The starting design was a 121-residue nanobody (VHH) modelled against the uncharacterized Caenorhabditis elegans protein C02B8.3, or possibly one domain of it. Every structure and binding outcome here came from computation, not experiment.

Target sequence: MNAVQDAQDQLTKLIRCWEPIDSDDLSKGHTMSDPVYQLCSYMPSPKDYNKFHVNGVQMDSDDYTTILTMFANQLPGYAVLNVCLQEAFQFHKANHPSQVSLRCLCQRDGCNLPKTLTDFLDFNKGPIPAVNF

Starting nanobody: EVQLVESGGRLVRTGGSLRLSCAASGFTFSRTVMGWFRQAPGKEREVVAAISPNDSPTWHADFVKGRFTISRDNAKNTVYLQMNSLKPEDTAVYYCAAYLKGSYSGRITYWGQGTQVTVSS

A model of the two together, with the target as the first chain:
Amino acid sequence: MNAVQDAQDQLTKLIRCWEPIDSDDLSKGHTMSDPVYQLCSYMPSPKDYNKFHVNGVQMDSDDYTTILTMFANQLPGYAVLNVCLQEAFQFHKANHPSQVSLRCLCQRDGCNLPKTLTDFLDFNKGPIPAVNF
Amino acid sequence: EVQLVESGGRLVRTGGSLRLSCAASGFTFSRTVMGWFRQAPGKEREVVAAISPNDSPTWHADFVKGRFTISRDNAKNTVYLQMNSLKPEDTAVYYCAAYLKGSYSGRITYWGQGTQVTVSS
């Protein structure tokens, strides 16, 4: 089974995501969630792409309809594996620099691997091993 | 106050069917992922099924796939578990769960009191 078939097989399922054991102390590591998410998030730190934040997506705070549509394709032999957005936010007056982030979203079990950006991307190139919890 | 009240558990014969219900209150049910867990004596609690706020997508554990179906009725604030082709190994206390956002640390899981399902040979 390849990444295309794996992604298509998981398209209609709630998934498990990596999440912090303690959101206030990331040194305690990460755990795999219950299968209660539609999307997983991977965000490299803006200042150091070797650092990262992972969690399941809280759907009640933002509109993810466009992102979910990108994953829900019907083309044979095709799948979207990740959607990565570089976003800019103006939290201050326009004469201040905007805040910029990179946020990657994925829709497979445990896809938001709590490792470097390169490791996250490489992990998602293949089928994701089944996780039993 | 979050309240989850399971019902419908009883003794059934192998091959039989049951429908469990969970009445929910104290939170916005229509925006909440709901689930069913089970725990047999001497074993750890395990996830059986989960359902998104708008009925789809869902998730079912491999050990119940094809036999159990989770569903919900947002008008009644109720989540269901339809259990078919029951086996003795399905004997457990079944718990309803709600996955709510916590104030500071992500999700908080709330559990009901459980309902006993017993499957005899």
């Amino acid at each position: 089974m390849n990444a295309v078939q794996d992604a298509q097989d998981q398209l209609t399922k709630l998934i498990r995501c990596w999440e912090p054991i303690d959101s206030d102390d990331l040194s305690k590591g990460h755990t795999m969630s219950d299968p209660v998410y539609q999307l997983c998030s991977y965000m490299p730190s803006p200042k150091d792409y070797n650092k990262f934040h992972v969690n399941g997506v809280q759907m009640d705070s933002d509109d993810y309809t466009t992102i979910l549509t990108m994953f829900a394709n019907q083309l044979p032999g095709y799948a979207v594996l990740n959607v990565c957005l570089q976003e800019a936010f103006q939290f201050h007056k326009a004469n201040h620099p905007s805040q910029v982030s990179l946020r990657c979203l994925c829709q497979r079990d445990g896809c938001n691997l709590p490792k470097t950006l390169t490791d996250f991307l490489d992990f998602n190139k293949g089928p994701i091993p089944a996780v039993n919890f | 106050e979050v309240q989850l009240v399971e019902s419908g558990g009883r003794l059934v014969r192998t091959g039989g069917s049951l429908r469990l219900s969970c009445a929910a209150s104290g939170f916005t049910f229509s925006r909440t992922v709901m689930g069913w867990f089970r725990q047999a004596p001497g074993k750890e609690r395990e996830v059986v099924a989960a359902i998104s706020p708008n009925d789809s997508p869902t998730w079912h554990a491999d050990f119940v796939k094809g036999r159990f179906t989770i569903s919900r009725d947002n008008a009644k604030n109720t989540v269901y578990l339809q259990m078919n082709s029951l086996k003795p190994e399905d004997t457990a206390v079944y718990y309803c769960a709600a996955y709510l956002k916590g104030s500071y640390s992500g999700r908080i899981t709330y559990w009901g009191q459980g309902t006993q399902v017993t499957v005899s040979s």

Numbering runs sequentially along each chain, not by an antibody scheme. The nanobody sat mostly on target loops. In its CDR2, Pro57 lay against the target's Thr12, Lys13, Leu14 and Gln38, Thr58 hydrogen-bonded backbone to backbone with Leu14, and Trp59 covered Leu14 and Pro35. Binder Val47 and Val33 met target Pro35 and Val36, respectively. From CDR3, Tyr99 hydrogen-bonded to target Asp34 and leaned on Val36, while Arg107 rested on target Tyr37. Framework Lys65 sat near a like charge, the target's Lys13.

## Step 1: Positions 57, 58, 99 and 107

Introducing proline 57 to tyrosine, threonine 58 to glutamate, tyrosine 99 to lysine and arginine 107 to threonine into the binder gave a large decline in predicted binding. No reliable placement emerged, so there were no new contacts to read. All four original residues had touched the target, and the loss could not be assigned to any one. The starting design remained the reference, the best so far and the base for the next swaps.

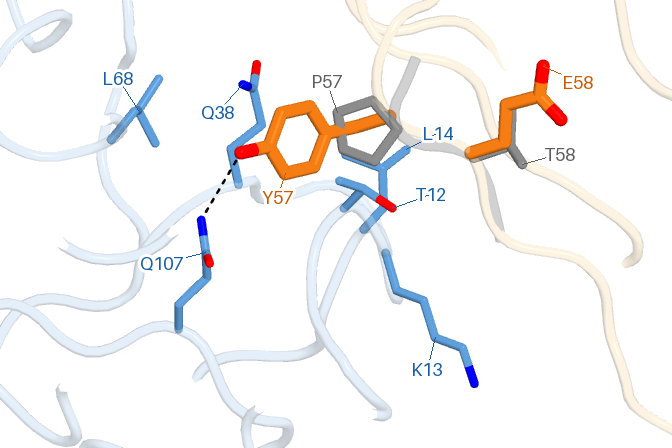
Proline 57 to tyrosine and threonine 58 to glutamate, with old side chains gray, new ones orange, and target residues including Thr12, Lys13, Leu14 and Gln38 blue. Throughout, dashed lines are the polar contacts of just the one model drawn; a bond that most other predictions lack is treated as absent in the text.

## Step 2: Positions 31, 101, 102 and 106

In the variant with arginine 31 to lysine, lysine 101 to tryptophan, glycine 102 to lysine and glycine 106 to arginine, the modelled bond with the target was far stronger than in the reference. None of the old residues had held a steady contact. Now Trp101 lay across the target's Tyr37, Gly56 and Gln58. Binder Lys31 only grazed target Asp60, Arg106 grazed target Ser23, and Lys102 found no lasting partner. The binder's Ser105 also gained a backbone hydrogen bond to Ser23.

A broad indole ring covering more target surface was a plausible source of the gain, though the swap was not isolated. All four were carried forward.

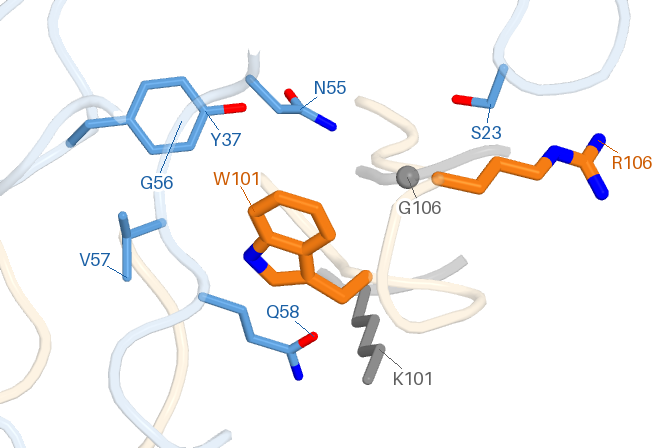
Lysine 101 to tryptophan and glycine 106 to arginine, with target Ser23, Tyr37, Gly56 and Gln58.

## Step 3: Position 51

The isoleucine 51 to tyrosine variant was predicted to bind far less tightly than the reference. Ile51 had only brushed target Leu14, and the variant could not be placed with confidence. So slight a contact did not explain the loss. This residue usually points into the nanobody fold, where a bulky phenol may have distorted CDR2. Isoleucine stayed.

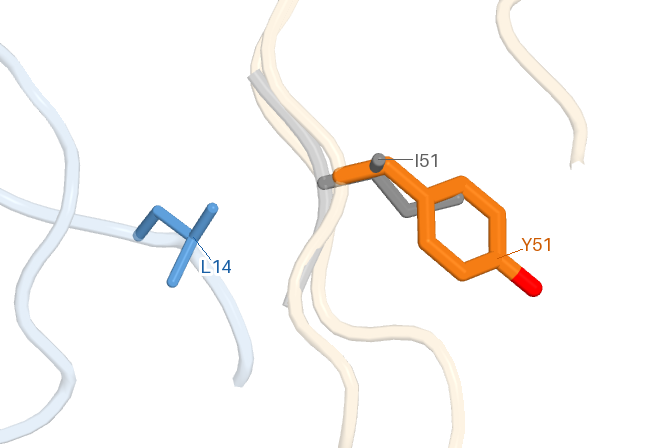
Isoleucine 51 to tyrosine, with target Leu14.

## Step 4: Position 104

For tyrosine 104 to glycine, the computed call was improved binding relative to the reference. The tyrosine had skimmed target Gln58 and the glycine skimmed target Ser23, so direct contacts offered little explanation. Perhaps CDR3 settled more easily without the tyrosine.

The swap was kept. In this new reference, binder Arg106 formed a salt bridge with target Asp24, and binder Arg107 did so with target Glu19.

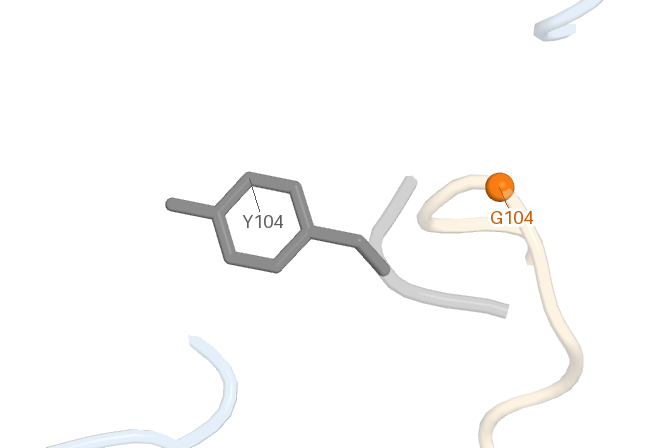
Tyrosine 104 to glycine, with the old binder laid onto the new pose and no target residue near enough to draw.

## Step 5: Position 101

Swapping tryptophan 101 to tyrosine gave essentially no shift in predicted binding. Tryptophan had covered the target's Tyr37, Asn55, Gly56 and Gln58, whereas the smaller ring kept only Gln58. Binder Ser105 lost its backbone hydrogen bonds to target Ser23 and Asn55, and binder Trp59 left target Leu14. New packing of binder Pro57 against target Thr12 and binder Arg107 against target Val36 may have compensated. Either aromatic seemed acceptable, and the reference kept tryptophan.

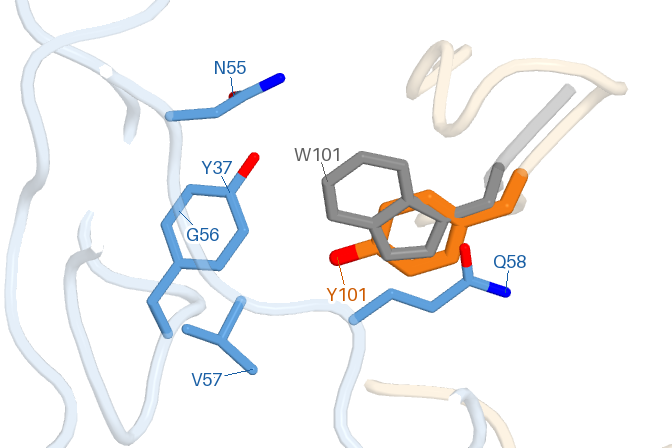
Tryptophan 101 to tyrosine, with target Tyr37 and Asn55 through Gln58.

## Step 6: Positions 57 and 101

With proline 57 to tyrosine and tryptophan 101 to arginine, the modelled association was weaker than in the reference. Tyr57 retained the proline's partners, added target Thr12 and hydrogen-bonded to target Gln107. Arg101 traded broad ring packing for hydrogen bonds to target Tyr37 and Gln58, still lying against the latter.

Other hydrogen bonds came and went, and the losses included that between binder Tyr99 and target Asp34. The new polar contacts apparently did not repay what was disturbed. Neither swap was kept.

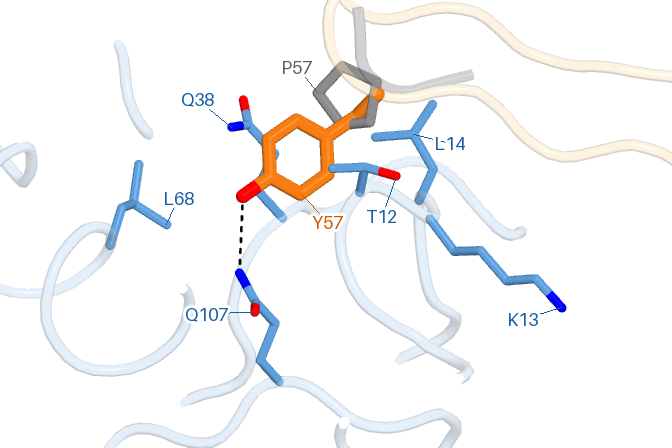
Proline 57 to tyrosine, with target Thr12, Lys13, Leu14, Gln38 and Gln107.

## Step 7: Position 107

The arginine 107 to serine variant was expected to hold the target less tightly than the reference. Arginine had paired with target Glu19 while both hydrogen-bonding to and lying along target Tyr37. Serine managed only a backbone hydrogen bond to Glu19. Contacts shifted elsewhere too, with binder Phe37 leaving target Asp34 and binder Trp59 leaving target Leu14.

An acid beside an aromatic ring probably suited arginine, which offers both a positive charge and a flat surface. It stayed.

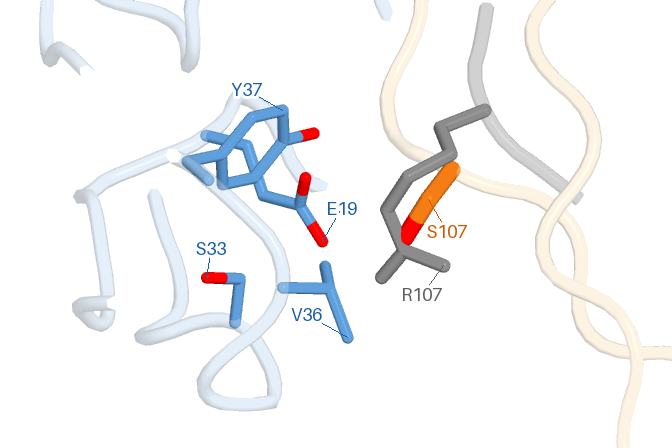
Arginine 107 to serine, with target Glu19, Ser33, Val36 and Tyr37.

## Step 8: Positions 52 and 57

For serine 52 to methionine with proline 57 to glutamate, the prediction was greatly weakened binding. Ser52 had lightly touched target Leu14 and Gln38, next to the proline's footprint, and the variant found no dependable pose. Crowding by methionine or an acid forced against the nonpolar Leu14 could each have contributed. The reference stood.

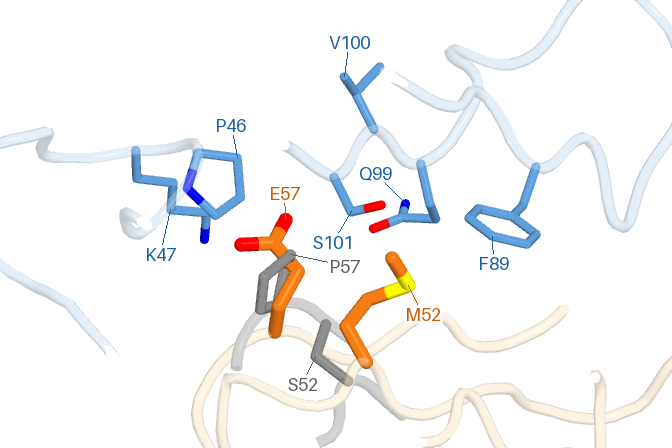
Serine 52 to methionine and proline 57 to glutamate, with the old binder laid onto the new pose and target residues including Pro46, Lys47 and Phe89.

## Step 9: Positions 101 and 106

Introducing tryptophan 101 to lysine and arginine 106 to glycine brought a decline in computed binding. Lys101 kept target Gln58 and formed a salt bridge with Asp60, but gave up the packing against Tyr37, Asn55 and Gly56. Gly106 exchanged the bridge to target Asp24 for a backbone hydrogen bond to Ser23, and binder Ser105 lost its backbone hydrogen bonds. The new ion pair seemed too little to cover these losses, and both swaps were dropped.

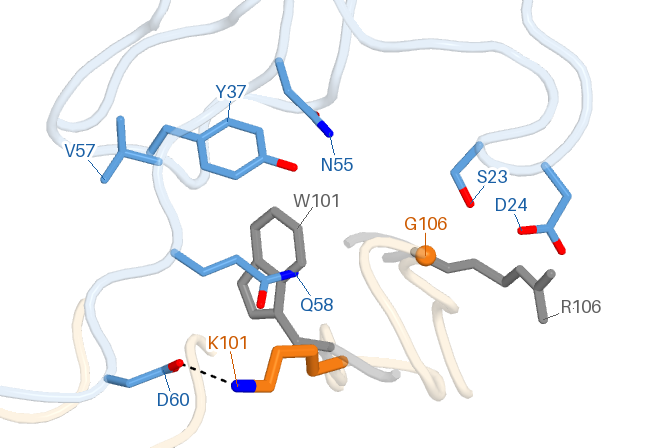
Tryptophan 101 to lysine and arginine 106 to glycine, with target Ser23, Asp24, Tyr37, Gln58 and Asp60.

## Step 10: Position 52

In the serine 52 to leucine variant, predicted binding was far weaker than in the reference. The serine's glancing contacts with target Leu14 and Gln38 gave way to a complex too uncertain to interpret. Together with the earlier methionine variant, this suggested little room for a large nonpolar side chain, or a role for serine in shaping CDR2. Serine was retained.

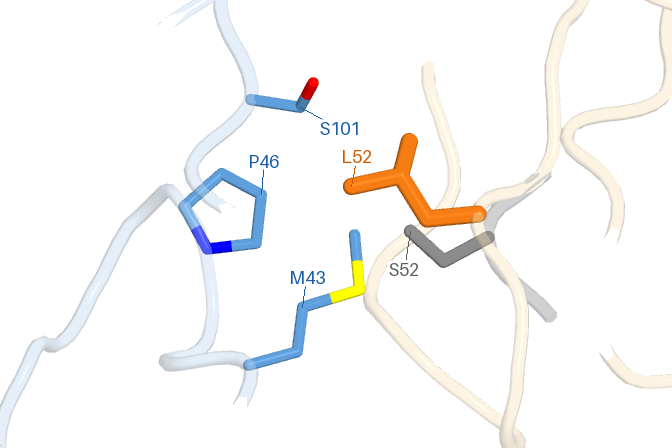
Serine 52 to leucine, with the old binder laid onto the new pose and target Met43, Pro46 and Ser101.

## Step 11: Positions 58, 101, 106 and 107

The variant combining threonine 58 to proline, tryptophan 101 to lysine, arginine 106 to glycine and arginine 107 to serine was predicted to bind far less tightly. The backbone hydrogen bond to target Leu14 vanished, and binder Pro57 came away from target Lys13, Leu14 and Gln38. Proline lacks an amide hydrogen and constrains the backbone, which may have undone this pairing.

The salt bridges to target Asp24 and Glu19 went too, although binder Lys101 and Arg45 formed new ones with target Asp60 and Asp34, respectively. With both CDR2 and CDR3 altered, no single cause stood out, and nothing was carried forward.

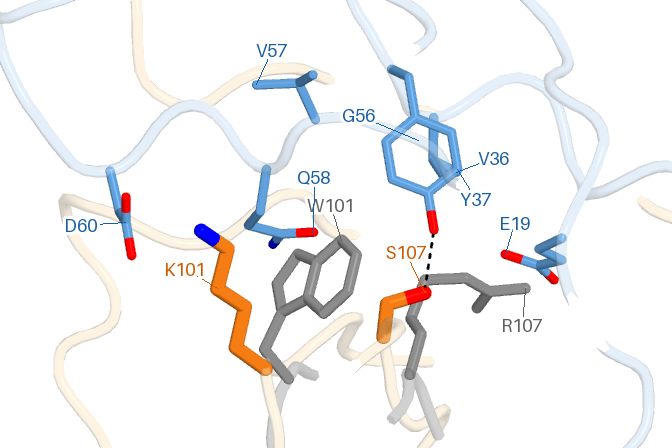
Tryptophan 101 to lysine and arginine 107 to serine, with target Glu19, Tyr37, Gln58 and Asp60.

## Step 12: Positions 51 and 106

For isoleucine 51 to tyrosine with arginine 106 to glutamate, the computed verdict was much weaker binding. There was no trustworthy pose. Glutamate would be expected to repel target Asp24, the arginine's former partner, but Tyr51 alone had already caused a large loss, so the cost of reversing the charge remained unknown. The reference was unchanged.

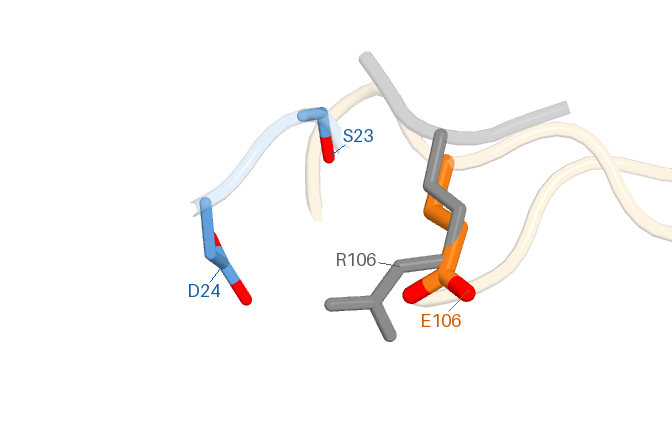
Arginine 106 to glutamate, with target Ser23 and Asp24.

## Step 13: Position 57

Proline 57 to tyrosine on its own produced a decline in predicted binding. The ring again added target Thr12 and a hydrogen bond to target Gln107, and binder Thr58 gained a backbone pairing with Thr12. Across the interface, however, the binder's Trp101, Ser105 and Arg106 lost their respective contacts with target Gly56, Asn55 and Asp24. The larger residue may have shifted the nanobody, enriching CDR2's contacts at the expense of CDR3. Proline stayed.

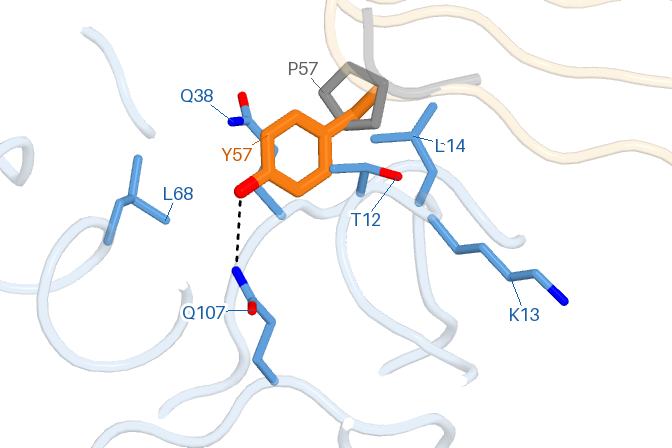
Proline 57 to tyrosine, with target Thr12 through Leu14, Gln38, Leu68 and Gln107.

## Step 14: Positions 54 and 55

With asparagine 54 to serine and aspartate 55 to glycine, the modelled bond with the target was slightly stronger than in the reference. Neither position touched the target consistently before or after, so contacts did not explain the gain. An easier CDR2 turn or the removal of a negative charge may have helped. Both swaps entered the reference.

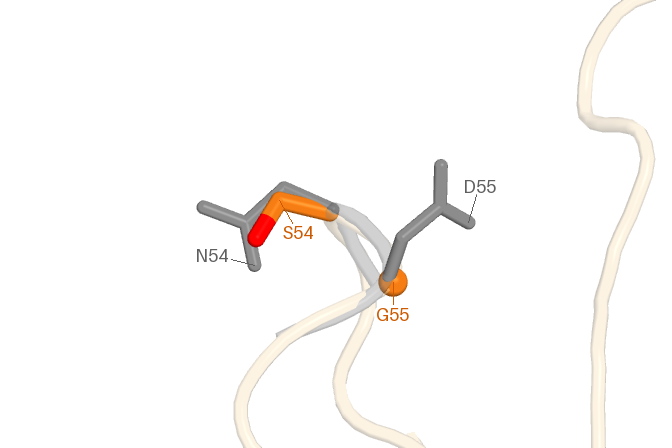
Asparagine 54 to serine and aspartate 55 to glycine, with no target residue near enough to draw.

## Step 15: Position 104

The glycine 104 to histidine variant was predicted to bind about as tightly as the reference. A faint contact with target Ser23 gave way to faint ones with Gln58 and Ser61, and binder Arg107 picked up target Val36. That histidine was tolerated argued against a strict need for glycine, even though tyrosine had fared less well. The reference kept glycine.

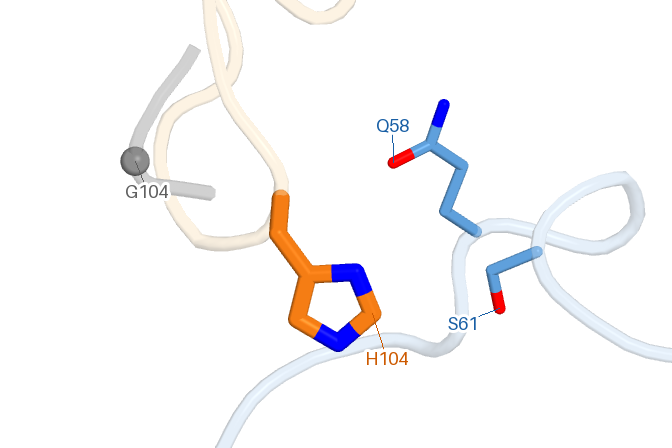
Glycine 104 to histidine, with the old binder laid onto the new pose and target Gln58 and Ser61.

## Step 16: Positions 31, 50, 59 and 99

For lysine 31 to tyrosine, alanine 50 to lysine, tryptophan 59 to methionine and tyrosine 99 to arginine, the computed call was greatly weakened binding. The variant could not be docked convincingly. Trp59 and Tyr99 had covered the target's Leu14 and Asp34 through Val36, with Ala50 just reaching that patch and Lys31 grazing target Asp60. Removing both rings while bringing charges to a largely nonpolar surface was a likely cause, though no swap was isolated. None was kept.

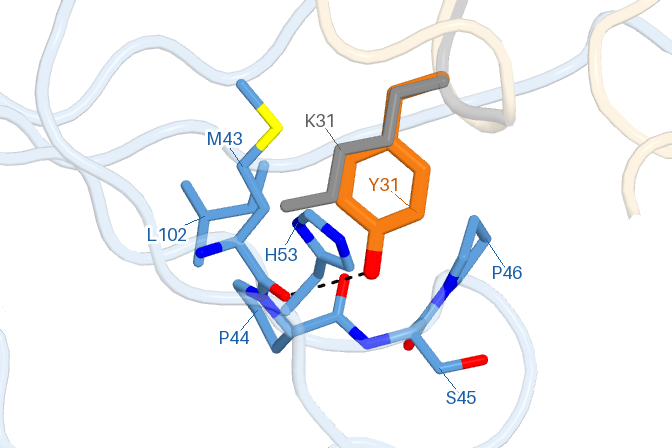
Lysine 31 to tyrosine, with the old binder laid onto the new pose and target Met43 through Pro46, His53 and Leu102.

## The resulting design

The best design overall was the one from step 14, carrying the swaps of steps 2, 4 and 14. It was predicted to bind far better than the start, with moderate confidence in the modelled interface.

Final nanobody: EVQLVESGGRLVRTGGSLRLSCAASGFTFSKTVMGWFRQAPGKEREVVAAISPSGSPTWHADFVKGRFTISRDNAKNTVYLQMNSLKPEDTAVYYCAAYLWKSGSRRITYWGQGTQVTVSS

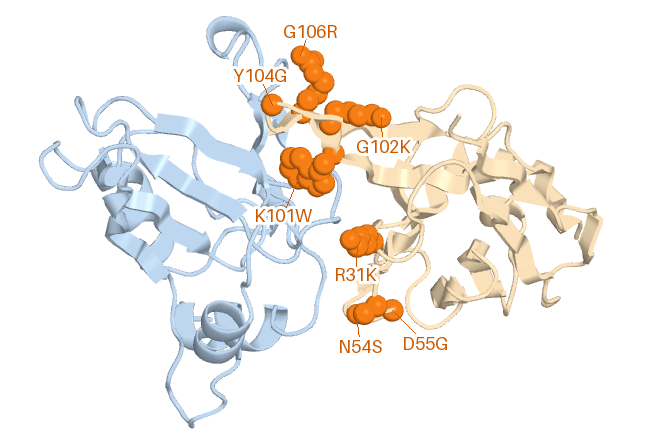
The whole final complex, with the target pale blue, the binder pale orange and side chains that differ from the start as orange spheres.

The predictions favored keeping the original grip around the target's Leu14 and Asp34 through Val36. On the binder, that meant proline at 57, a backbone at 58 able to pair with Leu14, and aromatic rings at 59 and 99, supported by Val33, Phe37 and Val47. Positions 58, 59 and 99 were changed only in combinations, and the supporting residues never. In CDR3, the models preferred tryptophan or tyrosine at 101 against target Gln58, arginine at 107 for target Glu19 and Tyr37, and, less certainly, arginine at 106 for target Asp24. Glycine or histidine served at binder position 104, and serine at 54 with glycine at 55 helped slightly.

The predictions disfavored tyrosine at binder positions 51, 57 and 104, large nonpolar residues at 52, and serine at 107. They also argued against accepting a new local contact at the price of established packing and salt bridges elsewhere.